Engineer: The target is a DUF4376 domain-containing protein from Phenylobacterium deserti, possibly one domain of it. The binder is a nanobody. Both are numbered sequentially along the chains shown.

Target sequence: MPQPFEAFRRRKLAEVNAAYAEYLAKGFPTAPFEGEPEPETLQCRHDTDRTNWISLQIACFATRDAGLEGELIPAPGIRCTSNRMYRITYGDALARLWVLFDQANAAQANFWRLKDAVRDCPTRQALNDIDLSEGWP

Starting binder, the first baseline: QVQLVESGGGLVQVGGSLRLSCVVSGSTFSTSVVGWYRQAPGKRREMVADIFSNGETSYAGSVKGRFTISRDNAKKTSYLQMNNVKPEDTGVYYCRLLNNSQYWGQGTQVTVSS

Analyst: Every structure and every verdict here is computed: "better" or "worse" refers to predicted interface quality, and no experiment backs it.

Engineer: The first mutant carries N99Y, in CDR3. The old N99 only grazes target residues A31 and V99. Does this substitution improve, impair or maintain binding?

Analyst: It likely improves binding, by a large margin, so N99Y joins the baseline. In the model, Y99 packs on the target's V99, D102 and Q103 and hydrogen-bonds to D102. Elsewhere, binder A60 now packs on target E69. A plausible reason is that tyrosine offers both a broad aromatic ring and a polar hydroxyl, where asparagine is small.

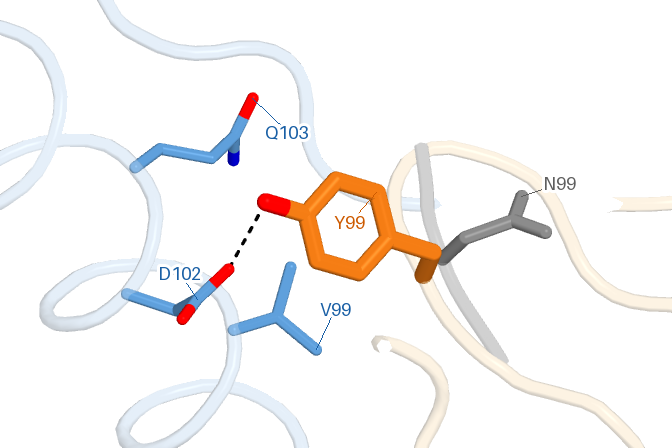
Close-up of N99Y with target residues V99, D102 and Q103; the old side chain is gray, the new one orange and the target's residues blue. The close-ups each come from a single predicted structure, whose polar contacts are dashed; the discussion ignores those that don't recur across predictions.

Engineer: Next is T31R, in CDR1. T31 has no steady contact with the target. Is binding gained or reduced?

Analyst: Gained, according to the prediction, and T31R is carried forward. R31 forms a salt bridge with target D102, the same acid that Y99 engages. Binder F52 also picks up packing on target A95, while A60 loses its packing on E69. The likely reason is charge: a positive side chain now faces a negative one.

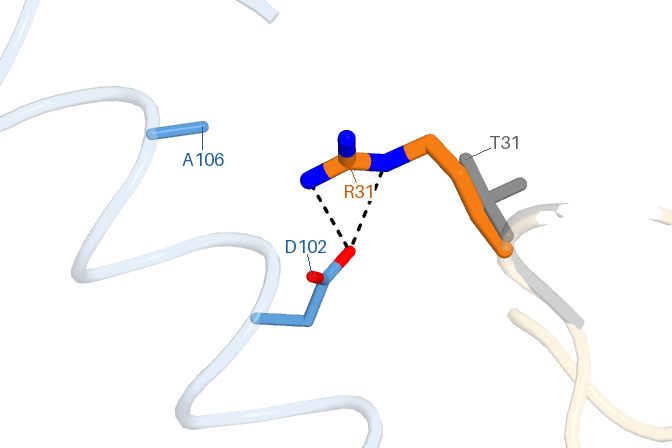
Close-up of T31R with target residues D102 and A106.

Engineer: Now Y59F, in CDR2. Y59 lightly touches target R64 and E69. Does losing the hydroxyl reduce how well the binder holds onto the target?

Analyst: No, the predicted hold is about the same, and the baseline keeps Y59. F59 still touches E69 lightly but no longer reaches R64. The hydroxyl probably matters little here, since neither residue has more than a marginal contact.

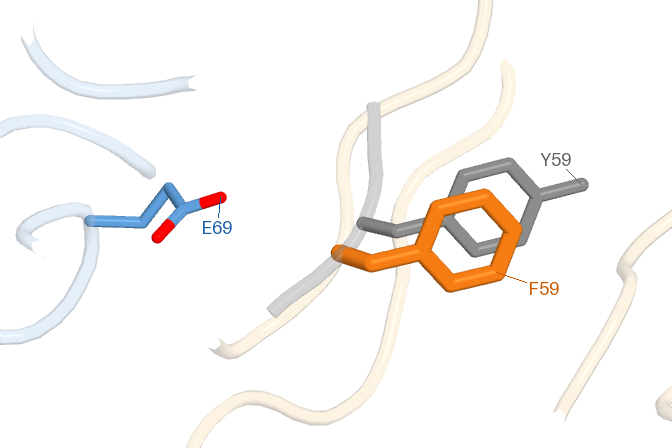
Close-up of Y59F with target residue E69.

Engineer: The next mutant has two substitutions, R31Y in CDR1 and Q102Y in CDR3. R31 holds its salt bridge with target D102, and Q102 packs on target A31. Does the pair give the target a stronger partner than the baseline?

Analyst: No, a much weaker one is predicted, and the baseline stands. The model can't place this mutant reliably, so there are no new contacts to trust. Tyrosine can't replace arginine's positive charge, which may contribute, but the pair doesn't show which substitution does the harm.

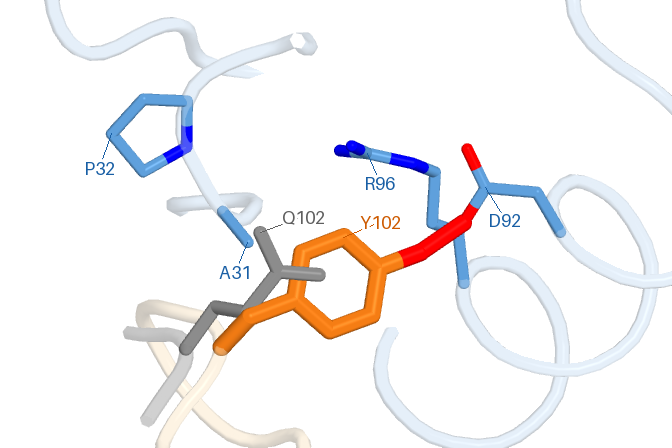
Close-up of Q102Y with target residues A31, P32, D92 and R96.

Engineer: How does binding shift, if at all, with F52D in CDR2? F52 packs on target L94, A95 and W98.

Analyst: It shifts sharply downward in the prediction, so F52 stays. No dependable placement emerges for the mutant. The likely reason is polarity: an acid takes the place of an aromatic ring that lay against a largely hydrophobic patch.

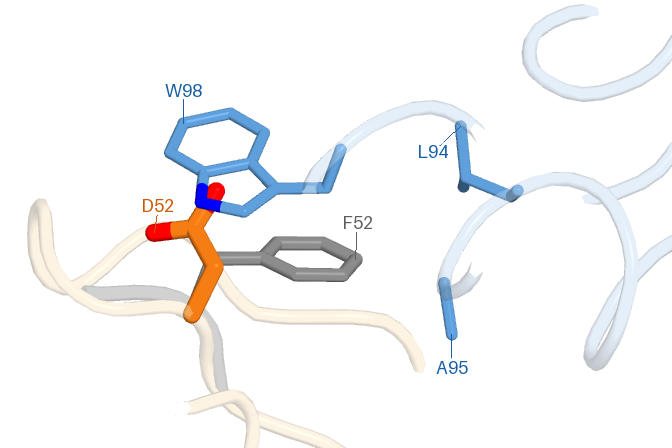
Close-up of F52D, with the mutant laid onto the earlier design's pose, and target residues L94, A95 and W98.

Engineer: Another double mutant: S58D in CDR2 with N100T in CDR3. S58 packs on target R64. N100 packs on target P29 and shares a backbone-to-backbone hydrogen bond with A31. Do these substitutions improve, impair or maintain binding?

Analyst: They likely improve it, and both join the baseline. D58 now packs on target L94 instead of R64. T100 keeps its packing on P29 but loses the backbone bond to A31, and A60 loses a backbone hydrogen bond to E69. On balance the contacts don't explain the gain, and the pair doesn't reveal which substitution earns it.

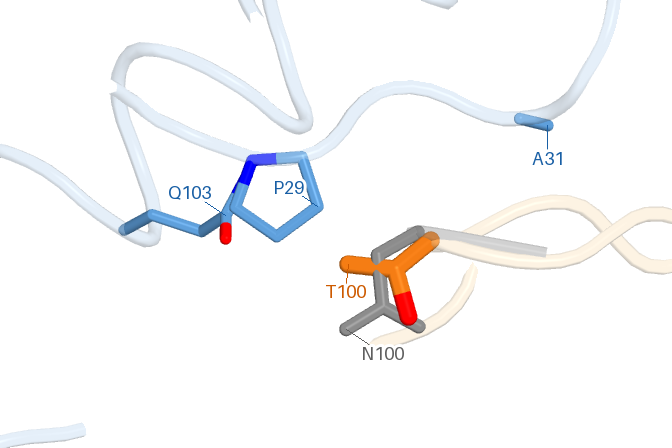
Close-up of N100T with target residues P29, A31 and Q103.

Engineer: Two CDR3 changes follow, Y99H and S101A. Y99 packs on target V99, D102 and Q103 and hydrogen-bonds to D102; S101 just grazes target A31. Is binding gained or reduced?

Analyst: Reduced, by prediction, so neither is kept. H99 retains the hydrogen bond to D102 and the packing on V99, but its packing on D102 and Q103 is gone. A101 grazes A31 just as S101 did. Histidine's smaller ring probably covers less of the target, though the two changes were made together.

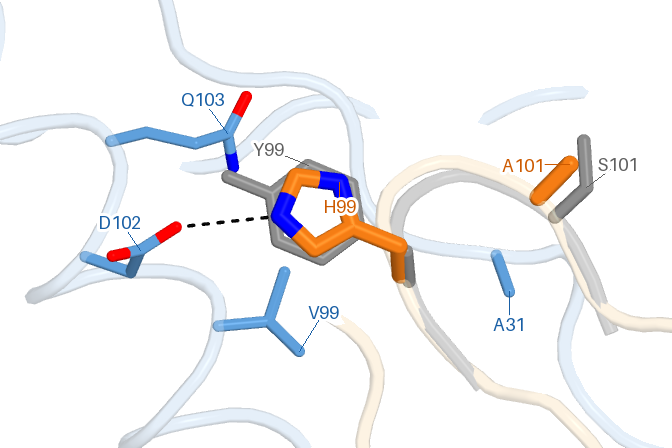
Close-up of Y99H and S101A with target residues A31, V99, D102 and Q103.

Engineer: Consider R31F with Y99I. That replaces the salt bridge to target D102 and, at 99, the tyrosine that packs on V99, D102 and Q103 and hydrogen-bonds to D102. Does the mutant hold the target less well?

Analyst: Yes, the predicted hold is far weaker, and the baseline is unchanged. The modelled complex is too uncertain to read contacts from. Both new side chains are hydrophobic, so neither can offer D102 a charge or a side-chain hydrogen bond, which is a likely part of the loss.

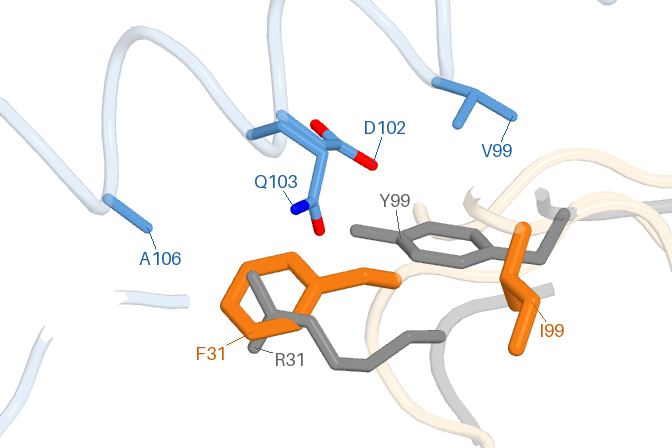
Close-up of Y99I and R31F with target residues V99, D102, Q103 and A106.

Engineer: Does T100K, in CDR3, make a stronger partner than the baseline? T100 packs on target P29.

Analyst: No, an equivalent one is expected, so T100 remains. K100 keeps the packing on P29 and adds some on Q103, probably because lysine is longer. That extra contact brings no predicted benefit.

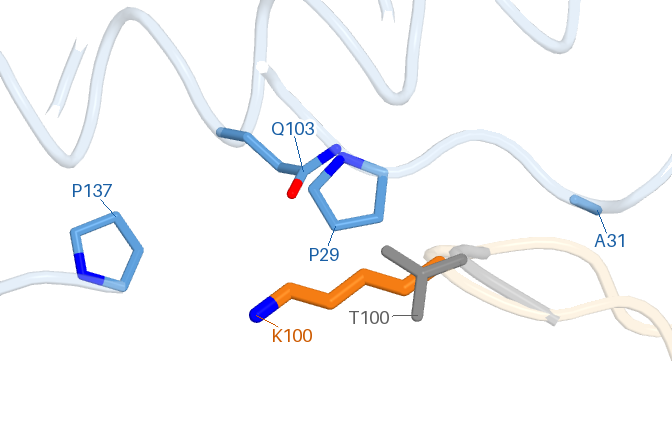
Close-up of T100K with target residues P29, A31, Q103 and P137.

Engineer: How does binding shift with D58E in CDR2? D58 packs on target L94.

Analyst: It doesn't shift appreciably in the prediction, and D58 stays. E58 still packs on L94 and also reaches target R64, packing on it and forming a salt bridge, as the longer acid plausibly can. Meanwhile binder M47 loses its packing on target E69, which may offset the gain.

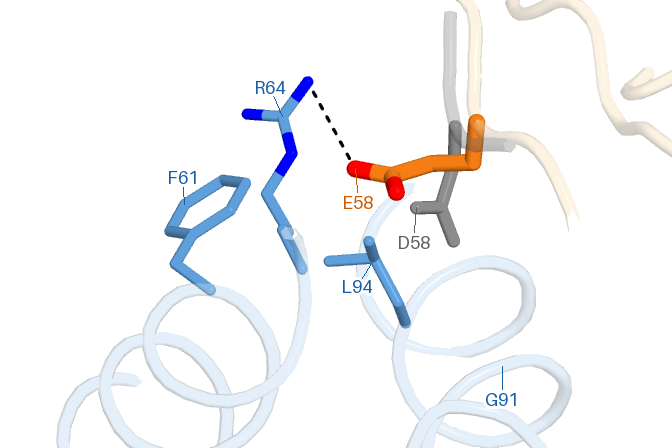
Close-up of D58E with target residues F61, R64, G91 and L94.

Engineer: Next, Y99P and T100N, neighbors in CDR3. Y99 packs on target V99, D102 and Q103 and hydrogen-bonds to D102, while T100 packs on P29. Does the pair improve, impair or maintain binding?

Analyst: It likely impairs binding severely, and the baseline holds. The prediction gives no trustworthy arrangement for the mutant. Proline lacks tyrosine's aromatic ring and hydroxyl, a plausible cause, but the share due to T100N can't be separated.

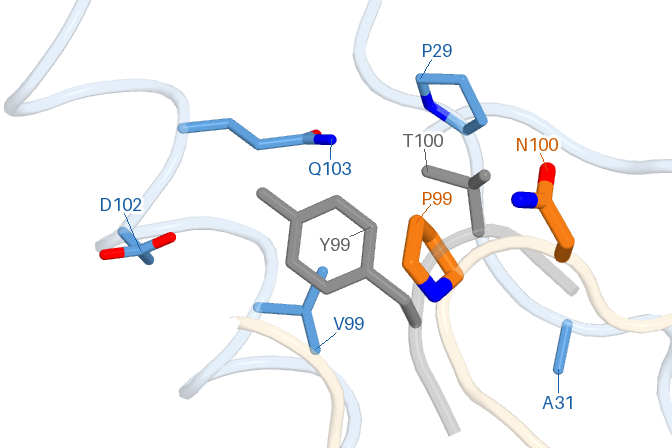
Close-up of Y99P and T100N with target residues P29, A31, V99, D102 and Q103.

Engineer: L98V is a single substitution in CDR3. L98 packs on target A95, R96 and V99. Is binding gained or reduced?

Analyst: Reduced, and heavily, in the prediction; L98 stays. V98 only grazes target A31 and V99. Binder Q102 now packs on A31 and its side chain hydrogen-bonds to the backbone of P32, yet binder R96 ends up close to target R96, like charge near like charge. Valine is still hydrophobic but shorter, so it probably fills the space less well.

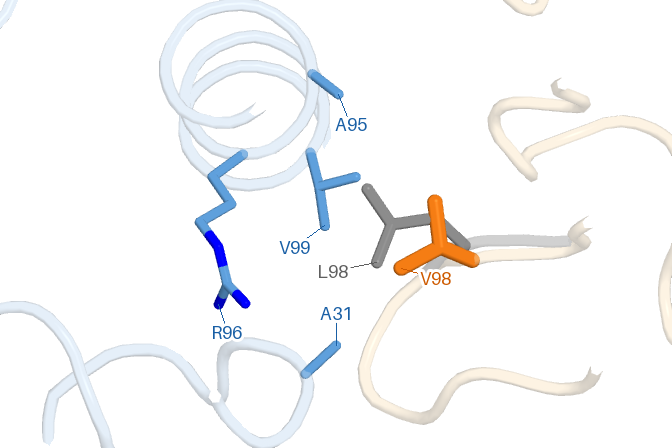
Close-up of L98V with target residues A31, A95, R96 and V99.

Engineer: Now T57W in CDR2 together with Y99Q in CDR3. T57's backbone hydrogen-bonds to target R64; Y99 packs on V99, D102 and Q103 and hydrogen-bonds to D102. Does this reduce the hold on the target?

Analyst: Yes, the hold is predicted to be weaker, and neither change is adopted. W57 keeps the backbone bond to R64, but Q99 merely grazes V99. T100 gains a backbone-to-backbone bond with A31, and Q102 packs on A31. Losing the aromatic ring at 99 is the likelier cause, though T57W isn't cleared.

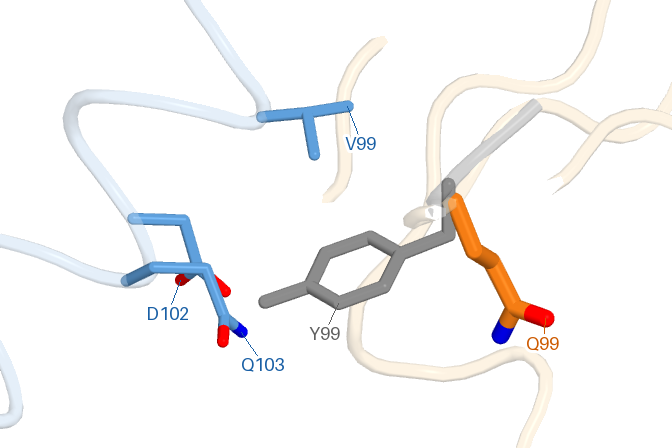
Close-up of Y99Q with target residues V99, D102 and Q103.

Engineer: Does D50I, in CDR2, give the target a stronger partner? D50 touches target G91 and A95 only lightly.

Analyst: No, a far weaker one is predicted, so D50 is retained. The mutant has no reliable modelled placement. Such slight contacts don't explain so large a loss; whatever D50 contributes isn't visible in them.

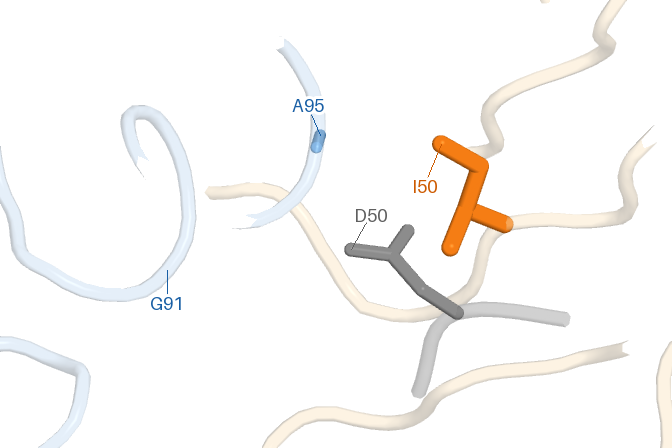
Close-up of D50I with target residues G91 and A95.

Engineer: How does binding shift with R31L plus T100K? R31 holds the salt bridge to target D102, and T100 packs on P29.

Analyst: It shifts downward in the prediction, and the baseline stays put. L31 has no steady contact with the target, K100 packs on P29 and Q103, and Y99 loses its packing on Q103. Since T100K alone made no real difference, the loss probably comes from R31L, which removes the charge facing D102.

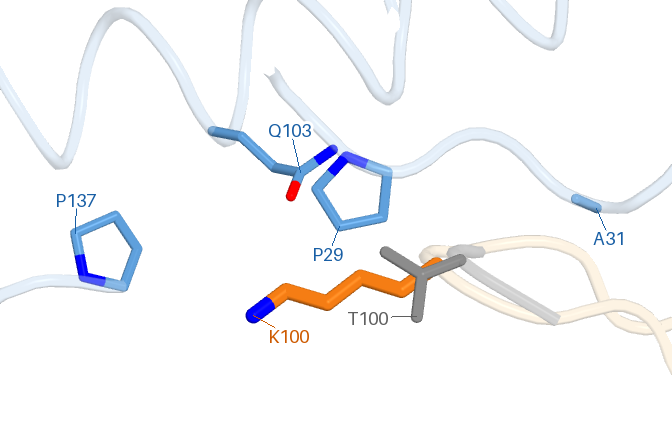
Close-up of T100K with target residues P29, A31, Q103 and P137.

Engineer: Then L98H with Y99W, both in CDR3. L98 packs on target A95, R96 and V99; Y99 packs on V99, D102 and Q103 and hydrogen-bonds to D102. Better, worse or the same?

Analyst: Likely much worse, leaving the baseline as it was. No pose can be relied on. Histidine is more polar than leucine, a poor match for a partly hydrophobic contact, and even L98V was costly. Tryptophan at 99 can't be judged from this pair.

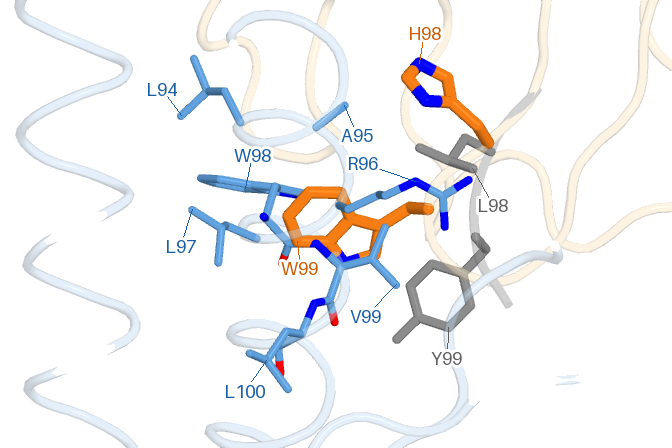
Close-up of Y99W and L98H, with the mutant laid onto the earlier design's pose, and target residues L94, A95, R96, L97, W98, V99 and L100.

Engineer: And R31Y with Y99L? R31 has the salt bridge to target D102, while Y99 hydrogen-bonds to D102 and packs on it, V99 and Q103. Is binding gained or reduced?

Analyst: Reduced, by a large predicted margin, so both are dropped. Y31 just brushes D102, and L99 just brushes A31 and V99. Binder S53 gains a hydrogen bond to D102 and A60 a backbone one to E69, but these don't compensate. The pair gives up both the charge and the aromatic ring near D102, a likely reason.

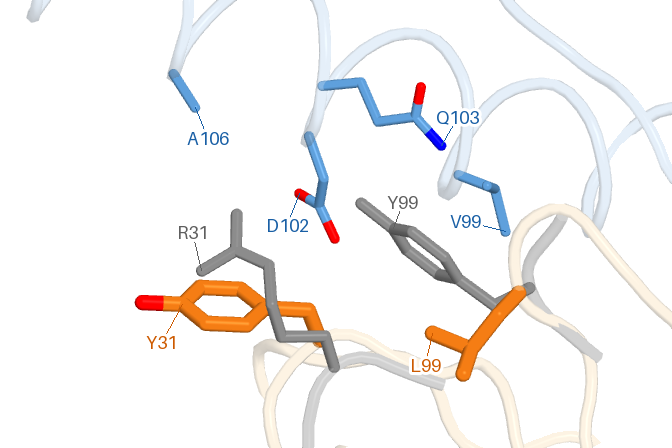
Close-up of Y99L and R31Y with target residues V99, D102, Q103 and A106.

Engineer: Which design is the overall best?

Analyst: The baseline with T31R, S58D, N99Y and N100T, predicted to be far better than the start.

Final binder sequence: QVQLVESGGGLVQVGGSLRLSCVVSGSTFSRSVVGWYRQAPGKRREMVADIFSNGETDYAGSVKGRFTISRDNAKKTSYLQMNNVKPEDTGVYYCRLLYTSQYWGQGTQVTVSS

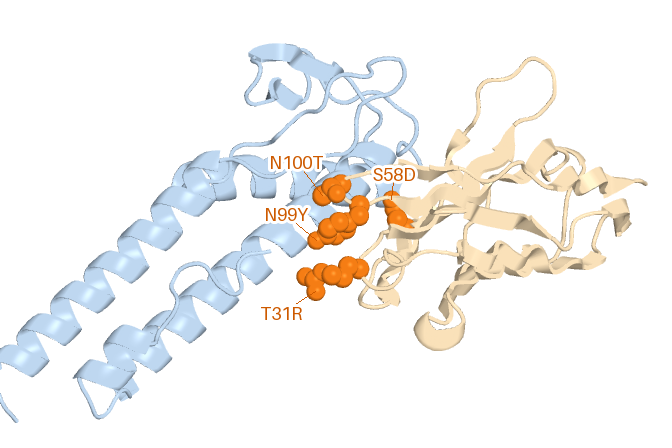
The whole final complex, with the target pale blue, the binder pale orange and the side chains that differ from the start as orange spheres.

Engineer: What does this target want from a binder?

Analyst: The predictions favor hydrophobic side chains over the target's L94, A95, W98 and V99, flanked by groups that answer its acids. At 52, keep the aromatic phenylalanine and avoid an acid. At 98, keep leucine: even valine is predicted to be costly.

Near target D102, they favor arginine at 31 and tyrosine at 99. Tyrosine, phenylalanine and leucine at 31 all appear in weaker mutants, with leucine the clearest case. At 99, no replacement for tyrosine helps, but each was tried alongside another change, so the blame is shared. Binder R96 forms a salt bridge with target D92 and looks worth keeping, though no substitution tests it.

Other positions are more tolerant. Aspartate and glutamate look equivalent at 58, as do threonine and lysine at 100, and tyrosine and phenylalanine at 59. D50 is the caution: it touches little, yet replacing it with isoleucine is predicted to be very damaging. A sparse contact list doesn't make a position free to change.